Designing a minibinder against a histidine kinase/HSP90-like ATPase domain

The target is a histidine kinase/HSP90-like ATPase domain-containing protein, possibly just one domain of it: MEAPTTTQPPVTVRVFNRQFVSEPRGARLARRVGLHKLHTWGIPYLGDASESAALIIGELTANAVTHGRVAGRNFELRLSHMPGDPETPGLLRIEVSDTRGERRPPGPGEVTAPADGSDSGRGLLIVEALADRWAVLDRSPGKTVRAELDLLY

The starting design is a 66-residue minibinder: SRRERDQRYIARYRVPAPKLAALIDQLRREIAASTDGVNRDSLESLLDRTIAAYRIVERRIEPLAA

Folding the sequences together gives this model.
């Protein structure tokens, strides 16, 4: 570990990950647990980052429940926080992973209204609007949807 | 610089606001046409979340655009 030489604070990365049941109650719990974890990291409830994270976690976990719904299966919420400093903006990364690989959610720029009038997939437009970057990452098995928020100094 | 960060935020959020506004309008039309109460509740929930996102996007650019 290399210590800062003068007034620079050390750079730390905080990581939280937990599995939740792939049901609406698991998605609701994931959002609550996630927001609390952000609070323990110094990202206050009702701040801009937390409000965006609440909507992003909600949409991503609801999407995982819809696309990964198999009895007894879980999804995983992973939160990663790199605090910023005066020279380097911080980063909050939100990742939701399911265990089914046969369905792929739409990626950036691919989200459109479904022709059948359902709300399937349209919640990702909310993620696209709020996140500074987001992507769908292949797993084996399953998929991860990652959204990132820059935490500006 | 603060000005560069502010311009990056304005550029980043200008495109999403019209897309969210269009989705809000479409959802309102779908809700008005809906005959299935369960489907209507789902659409209304998405509408509420879309409006919340729209307000966040507007709040982030409003002081920068003034």
């Amino acid at each position: 570990m290399e210590a800062p030489t003068t007034t620079q604070p050390p750079v730390t990365v905080r990581v939280f990950n937990r599995q939740f049941v792939s049901e609406p109650r698991g998605a609701r719990l994931a959002r609550r647990v996630g927001l609390h974890k952000l609070h323990t990291w110094g990202i206050p409830y009702l701040g801009d980052a937390s409000e965006s994270a609440a909507l992003i976690i909600g949409e991503l976990t609801a999407n995982a429940v819809t696309h990964g719904r198999v009895a007894g299966r879980n999804f995983e919420l992973r939160l990663s926080h790199m605090p910023g400093d005066p020279e380097t903006p911080g980063l909050l990364r939100i990742e939701v992973s399911d265990t089914r690989g046969e369905r792929r959610p739409p990626g950036p720029g691919e989200v459109t209204a479904p022709a059948d009038g359902s709300d399937s997939g349209r919640g990702l437009l909310i993620v696209e609007a709020l996140a500074d970057r987001w992507a769908v990452l292949d797993r084996s098995p399953g998929k991860t949807v990652r959204a990132e928020l820059d935490l500006l100094y | 610089s603060r000005r560069e960060r502010d311009q990056r935020y304005i550029a980043r959020y200008r495109v999403p606001a019209p897309k969210l506004a269009a989705l809000i309008d479409q959802l309102r039309r779908e809700i008005a046409a809906s005959t299935d109460g369960v489907n209507r509740d789902s659409l209304e929930s998405l509408l509420d979340r879309t409006i919340a996102a729209y307000r966040i996007v507007e709040r982030r650019i409003e002081p920068l655009a003034a």

The site on the target combines a largely hydrophobic helical patch (L55, L125, I126, A129, L130) with charged neighbors (D48, E51, E59, D119, R122, D132). The binder meets it with two helices. On the first, P16 and L20 rest on the target's A129, L23 lies against L125, and R12 and E30 form salt bridges with D132 and R122. On the second, the binder's A52, A53 and I56 cover the patch, flanked by S42, L46, R49, R59 and R60.

All structures and binding outcomes here are computed by a model rather than measured. Each variant is compared with the parent sequence, meaning the best design so far, and every replacement is in the binder.

What happens with R12S and A52I?

Result: The variant ranks about the same, and the parent sequence stays. Serine gives up the salt bridge to the target's D132, which gains a hydrogen bond from the binder's Y13. Isoleucine sits against the target's L55 much as alanine does.

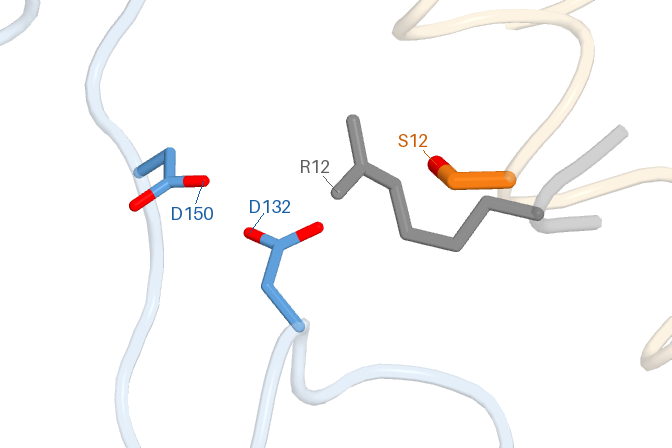
R12S beside the target's D132 and D150, with the old side chain gray, the new one orange and target residues blue. Throughout, dashed lines are the polar contacts of just the one model drawn; the text counts only contacts that most of the models share.

How do R12I and A53G fare?

Result: Predicted binding is essentially unchanged, and neither is kept. The salt bridge to the target's D132 disappears again, suggesting it is dispensable. Glycine loses alanine's packing against the target's I126 and L130, while the binder shifts and brings its L20 onto the target's L125.

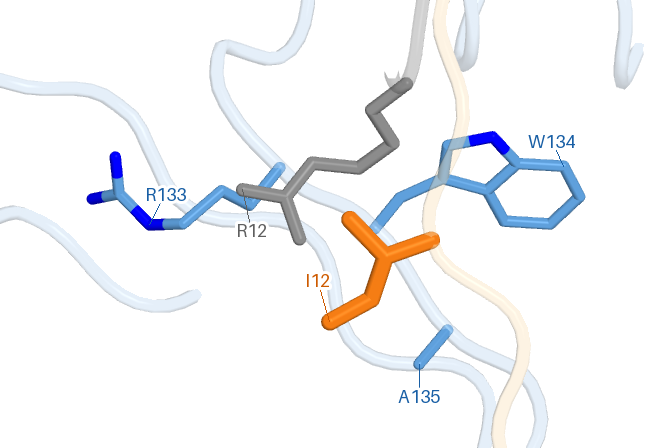
R12I near the target's R133, W134 and A135, with the old binder laid onto the new pose.

What about Y13W with L46N?

Result: This variant ranks worse. Tryptophan reaches the target's L130, where tyrosine has no lasting contact, but asparagine loses leucine's packing against D119 and only grazes R122. The shorter, polar side chain at 46 may cost more than the new ring provides.

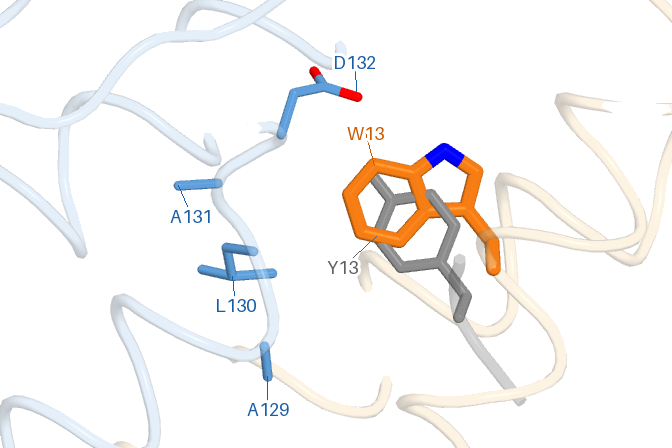
Y13W with the target's A129, L130, A131 and D132.

What do L23F, Q26P and L46M do together?

Result: Predicted binding is weaker. Phenylalanine extends leucine's contact with the target's L125 to A113, P114 and R122, and methionine moves from D119 to R122. The added packing does not explain the decline. Proline at 26, which loses a faint contact with the target's R122, is a plausible cause because it interrupts a helix's backbone hydrogen bonding.

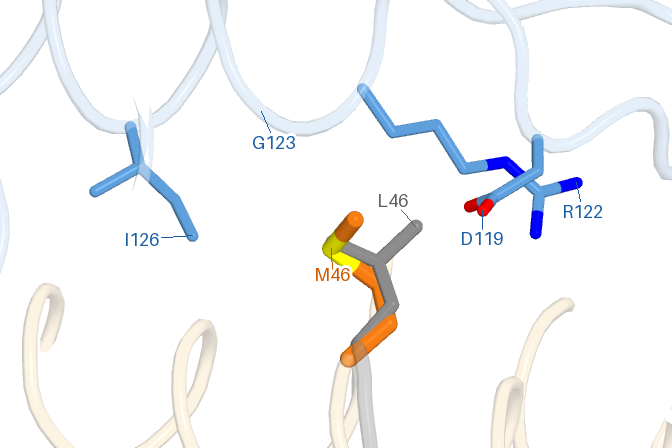
L46M with the target's D119, R122, G123 and I126.

How does the model treat Y9L and A53R?

Result: The variant is far less likely to bind, by the model, which cannot place it reliably on the target. The binder's Y9 has no firm contact in this parent sequence, whereas A53 fits against the target's I126 and L130. A long, charged arginine in that hydrophobic spot is the likelier problem.

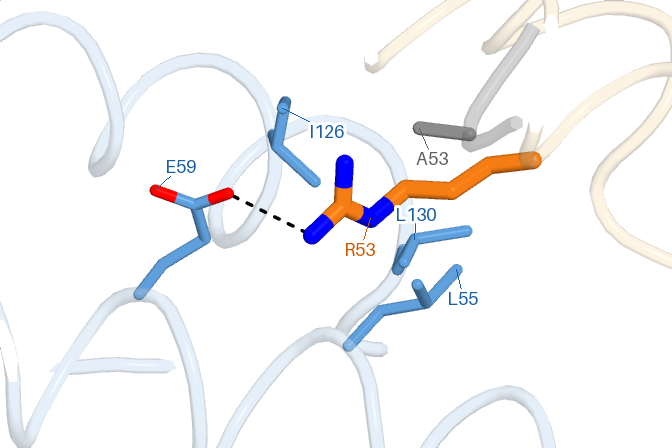
A53R with the target's L55, E59, I126 and L130.

What follows from R12D, L27E and S42N?

Result: The combination is predicted to be harmful. Glutamate at 27 turns a glancing contact with the target's R122 into a salt bridge, but asparagine loses serine's hydrogen bond to D119. Aspartate at 12 also puts a negative charge beside the target's D132, and repulsion may matter where simply removing the salt bridge does not.

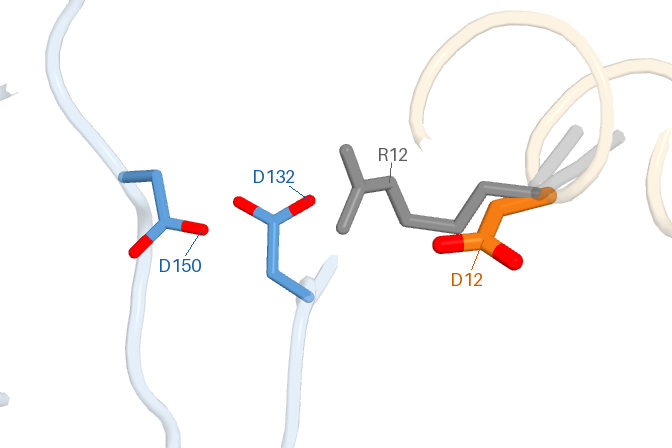
R12D with the target's D132 and D150.

What about R12G, P16A and K19R?

Result: This variant ranks better and becomes the parent sequence. Alanine keeps proline's contact with the target's A129, while neither glycine at 12 nor arginine at 19 holds on to the target. Elsewhere, the binder's R60 loses its hydrogen bond to the target's L130 backbone, but Y9 now packs against the target's D132 and D150 and hydrogen bonds to D150. Removing arginine or proline may let the first helix settle differently, though no single replacement can be credited.

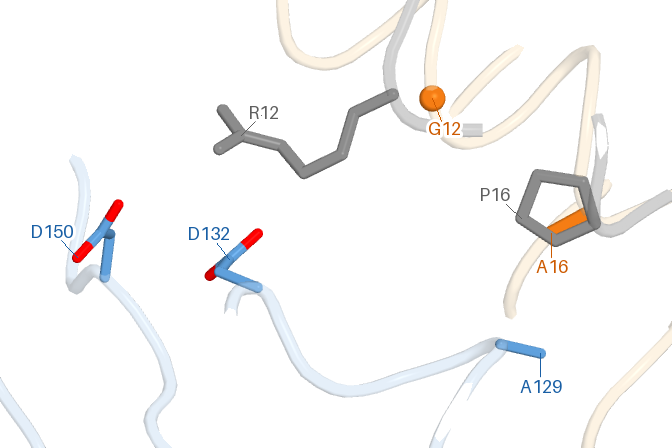
R12G and P16A with the target's A129, D132 and D150.

How do L20F, L27E and L46F compare?

Result: They are strongly disfavored by the calculation. Phenylalanine at 20 still meets the target's A129, the ring at 46 turns light contacts into packing against R122 and I126, and glutamate finds no partner. However, the binder's A16 leaves A129, and Y9 loses its hydrogen bond to the target's D150. The bulkier rings may prop the first helix away from the surface.

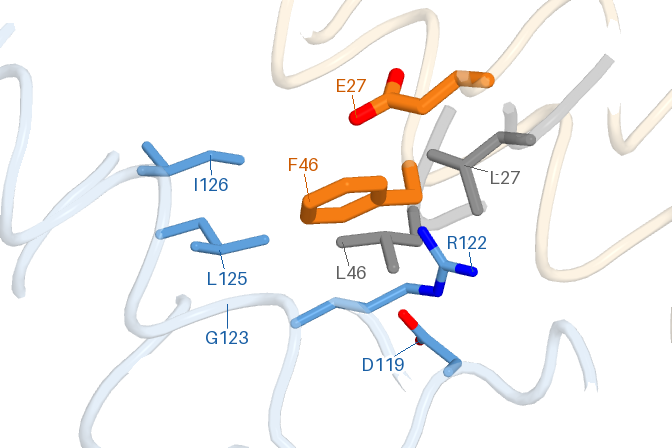
L46F and L27E with the target's D119, R122, G123, L125 and I126.

What is the effect of A16E and L23F?

Result: Predicted binding is stronger, and both are carried forward. Glutamate maintains the contact with the target's A129. Phenylalanine covers the target's R122 as well as L125, as a flat ring can lie along an arginine side chain. The binder's R60 also regains its hydrogen bond to the target's L130 backbone. The earlier setback with L23F may therefore owe more to the replacements accompanying it.

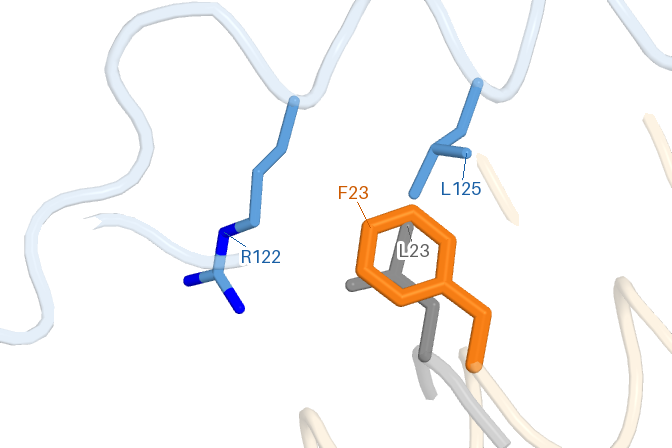
L23F with the target's R122 and L125.

Where do R19G, E30Y and L43Y lead?

Result: The variant ranks far worse. Tyrosine at 30 abandons the salt bridge to the target's R122, tyrosine at 43 only brushes D119, as leucine does, and position 19 stays out of contact. The binder's Y9 also lets go of the target's D150 and L152. Losing the charge pair and adding a flexible glycine could both unsettle the first helix.

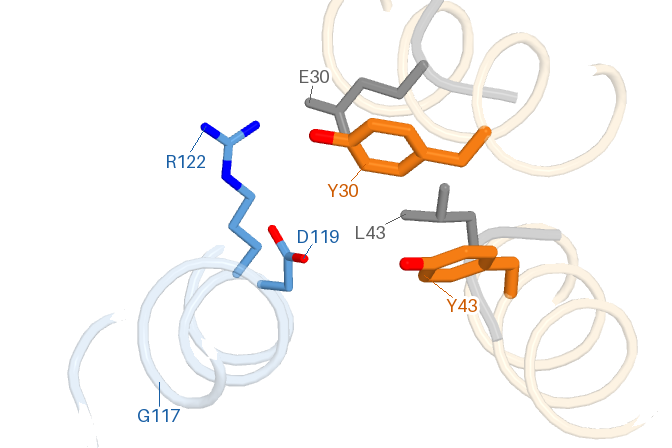
E30Y and L43Y with the target's G117, D119 and R122.

What happens with Y9I, L46Q and I56S?

Result: Predicted binding weakens. Isoleucine at 9 loses tyrosine's hold on the target's D150 and L152. Glutamine trades packing on the target's D119 for a hydrogen bond to its E59. Serine gives up isoleucine's packing against the target's E51 and L130, probably leaving part of the hydrophobic patch poorly covered.

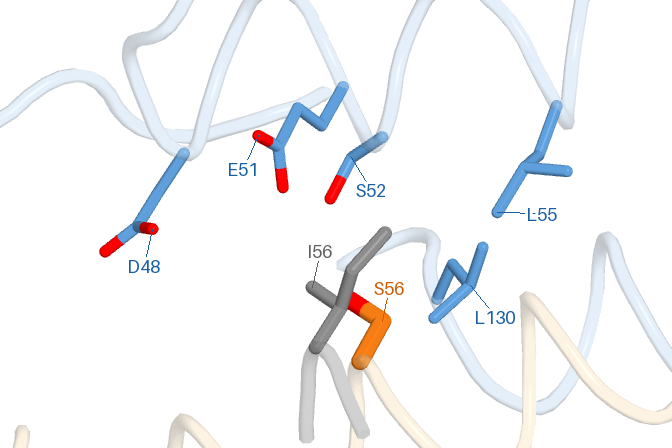
I56S with the target's D48, E51, S52, L55 and L130.

And Y9I paired with R59E?

Result: This pair is predicted to be very harmful. Position 9 again loses the target's D150 and L152. At binder position 59, a salt bridge with the target's E51 becomes a meeting of like charges, and neighboring R60 loses its salt bridge to the target's D48 and its contacts with L130. An acid seems poorly suited to this acidic edge.

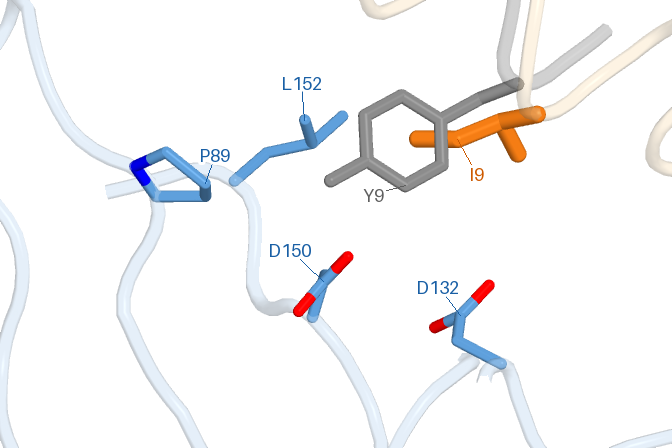
Y9I with the target's P89, D132, D150 and L152.

How do Y9F, E30D and L43N perform?

Result: The variant is less likely to bind, by the model. Aspartate preserves the salt bridge to the target's R122, and asparagine adds a hydrogen bond to it. Phenylalanine, however, loses both the hydrogen bond to the target's D150 and the packing around it, suggesting that tyrosine's hydroxyl helps hold the ring in place.

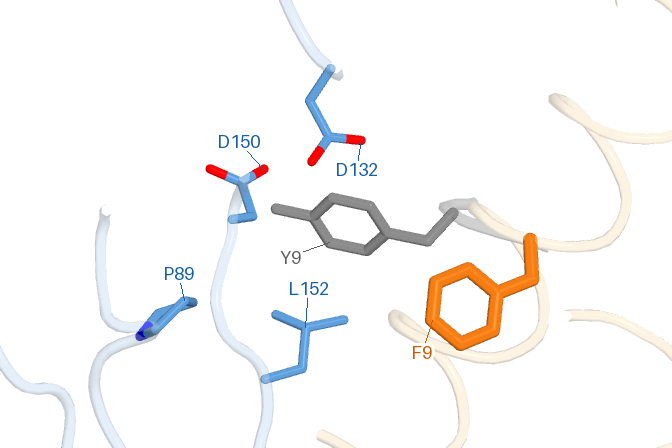
Y9F with the target's P89, D132, D150 and L152.

What do E16R and L20F bring?

Result: Predicted binding is much weaker. Both positions still touch the target's A129, and arginine adds a hydrogen bond to its backbone. Across the interface, though, the binder's A52 leaves the target's L55, and R60 loses its salt bridge to D48 and its packing on L130. L20F now features in two large declines, so a ring here may be too bulky for both helices to sit well.

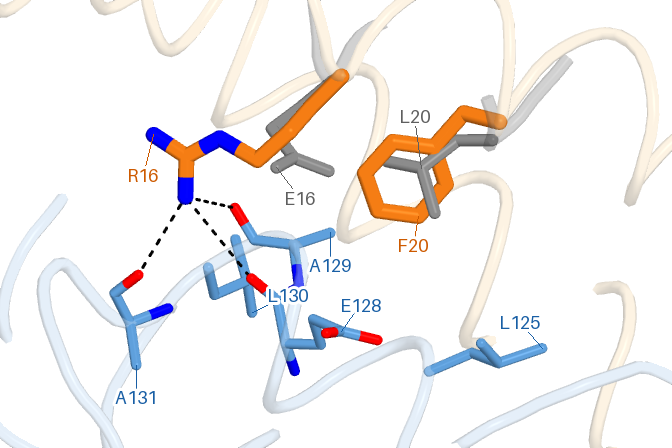
E16R and L20F with the target's L125, E128, A129, L130 and A131.

What about T50V, A53R and V57T?

Result: The variant ranks far worse, with no dependable binding position. In the parent sequence, the binder's T50 and V57 only skim the hydrophobic patch, while A53 nests against the target's I126 and L130. The repeated result with A53R suggests there is little room for arginine.

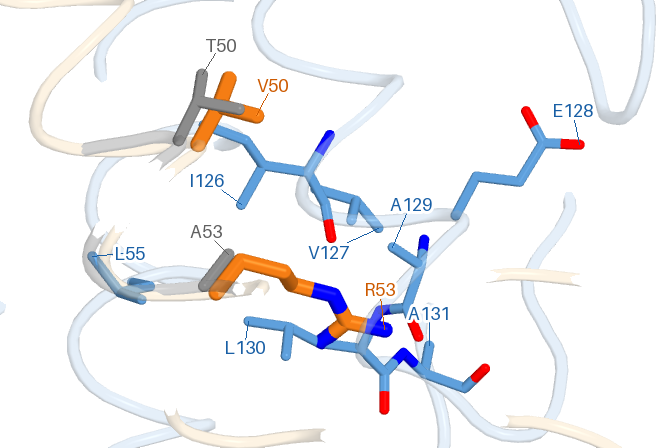
A53R and T50V near the target's L55, I126, A129 and L130, with the variant laid onto the earlier design's pose.

How do P18G, L43K and P63V fare?

Result: They are favored by the calculation and enter the parent sequence. Where leucine only brushes the target, lysine forms a salt bridge with D119 and hydrogen bonds to the G117 backbone, despite the positive R122 nearby. Its own backbone also bonds to D119. Valine at 63 gains packing against the target's Y153, and the binder's Y13 hydrogen bonds to the target's D132. Position 18 stays out of contact, though removing two helical prolines may help too.

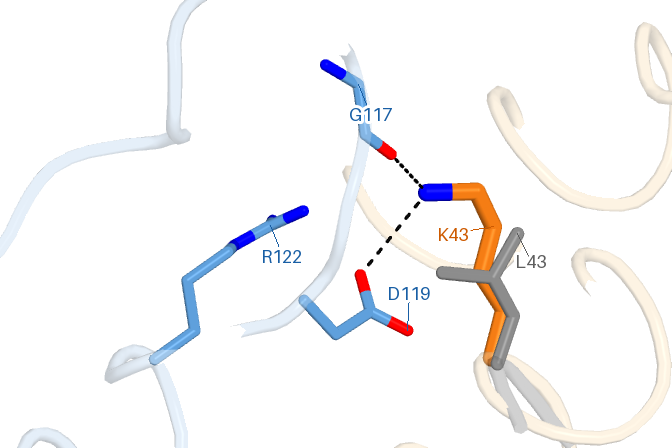
L43K with the target's G117, D119 and R122.

What is the effect of F23L, S42A and K43L?

Result: The set is predicted to be harmless but no improvement, so the parent sequence stays. Leucine at 23 keeps the target's L125 and releases R122, while positions 42 and 43 lose their polar bonds to the target's G117–D119 loop. Those contacts evidently are not essential in the model, which cautions against crediting F23 or K43 alone for the earlier gains.

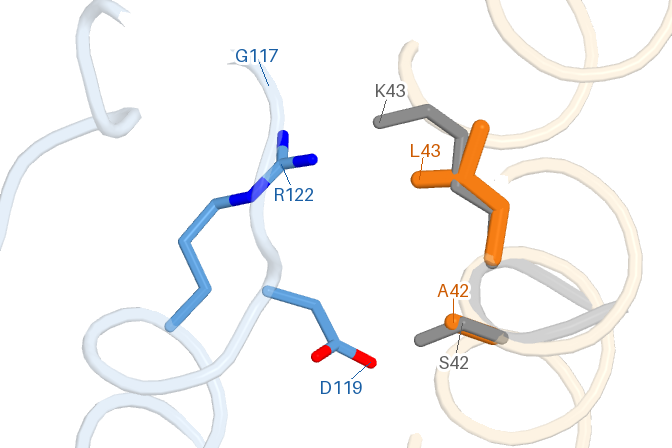
K43L and S42A with the target's G117, D119 and R122.

What happens with V57I and R60N?

Result: The ranking hardly moves, and neither is kept. Asparagine loses arginine's salt bridge to the target's D48 and its hydrogen bonds to S52 and the L130 backbone. Two gains may compensate: isoleucine packs against the target's A129 and L130, which valine only grazes, and the binder's R59 takes over the pairing with D48.

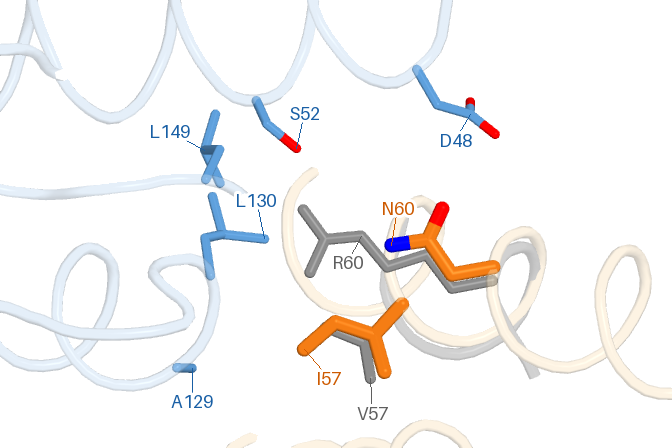
R60N and V57I with the target's D48, S52, A129, L130 and L149.

How do L20Y, A53F and R60Q compare?

Result: The variant is strongly disfavored by the calculation, and its placement is too uncertain to read contacts from. It puts rings where leucine meets the target's A129 and alanine meets L130. Because losing R60 is tolerated in the previous variant, crowding at 20 or 53 is a likelier explanation than the glutamine.

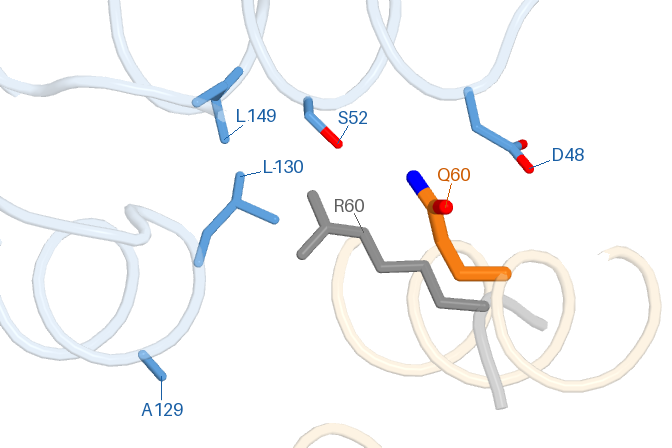
R60Q with the target's D48, S52, A129, L130 and L149.

The best design overall carries R12G, P16E, P18G, K19R, L23F, L43K and P63V. It ranks far better than the start, with a confidently predicted interface: SRRERDQRYIAGYRVEAGRLAAFIDQLRREIAASTDGVNRDSKESLLDRTIAAYRIVERRIEVLAA

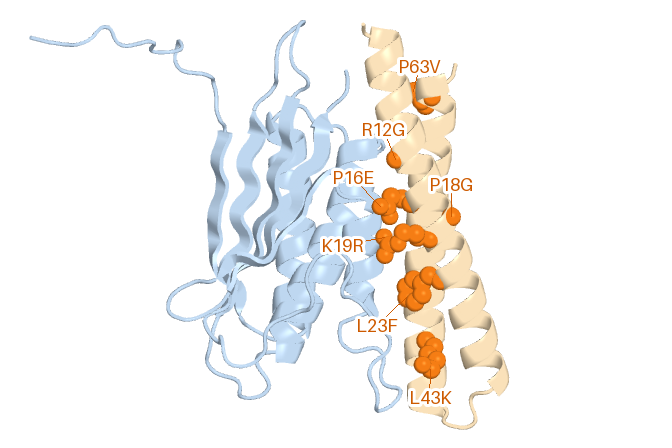
The whole final complex, with the target pale blue, the binder pale orange and side chains that differ from the start as orange spheres.

For this target, the predictions favor a close hydrophobic fit without extra bulk at the center. That means a small residue at binder position 53 against the target's L130, leucine at 20 against A129, and isoleucine at 56 against E51 and L130. Position 23 accepts leucine or phenylalanine over the target's L125. Leucine appears preferable at 46, since every variant replacing it ranks worse, although always alongside other replacements.

Around that center, the predictions favor tyrosine at binder position 9 for the target's D150 and L152, an acid at 30 for R122, and arginines at 49 and 59 for the target's E59 and E51. The binder's S42, K43 and R60 make plausible polar contacts but appear replaceable, and position 12 needs no salt bridge. The features to avoid, as far as these combined replacements show, are large side chains at 53, aromatic rings at 20, a new proline within a helix, and acids facing the target's D132 or E51.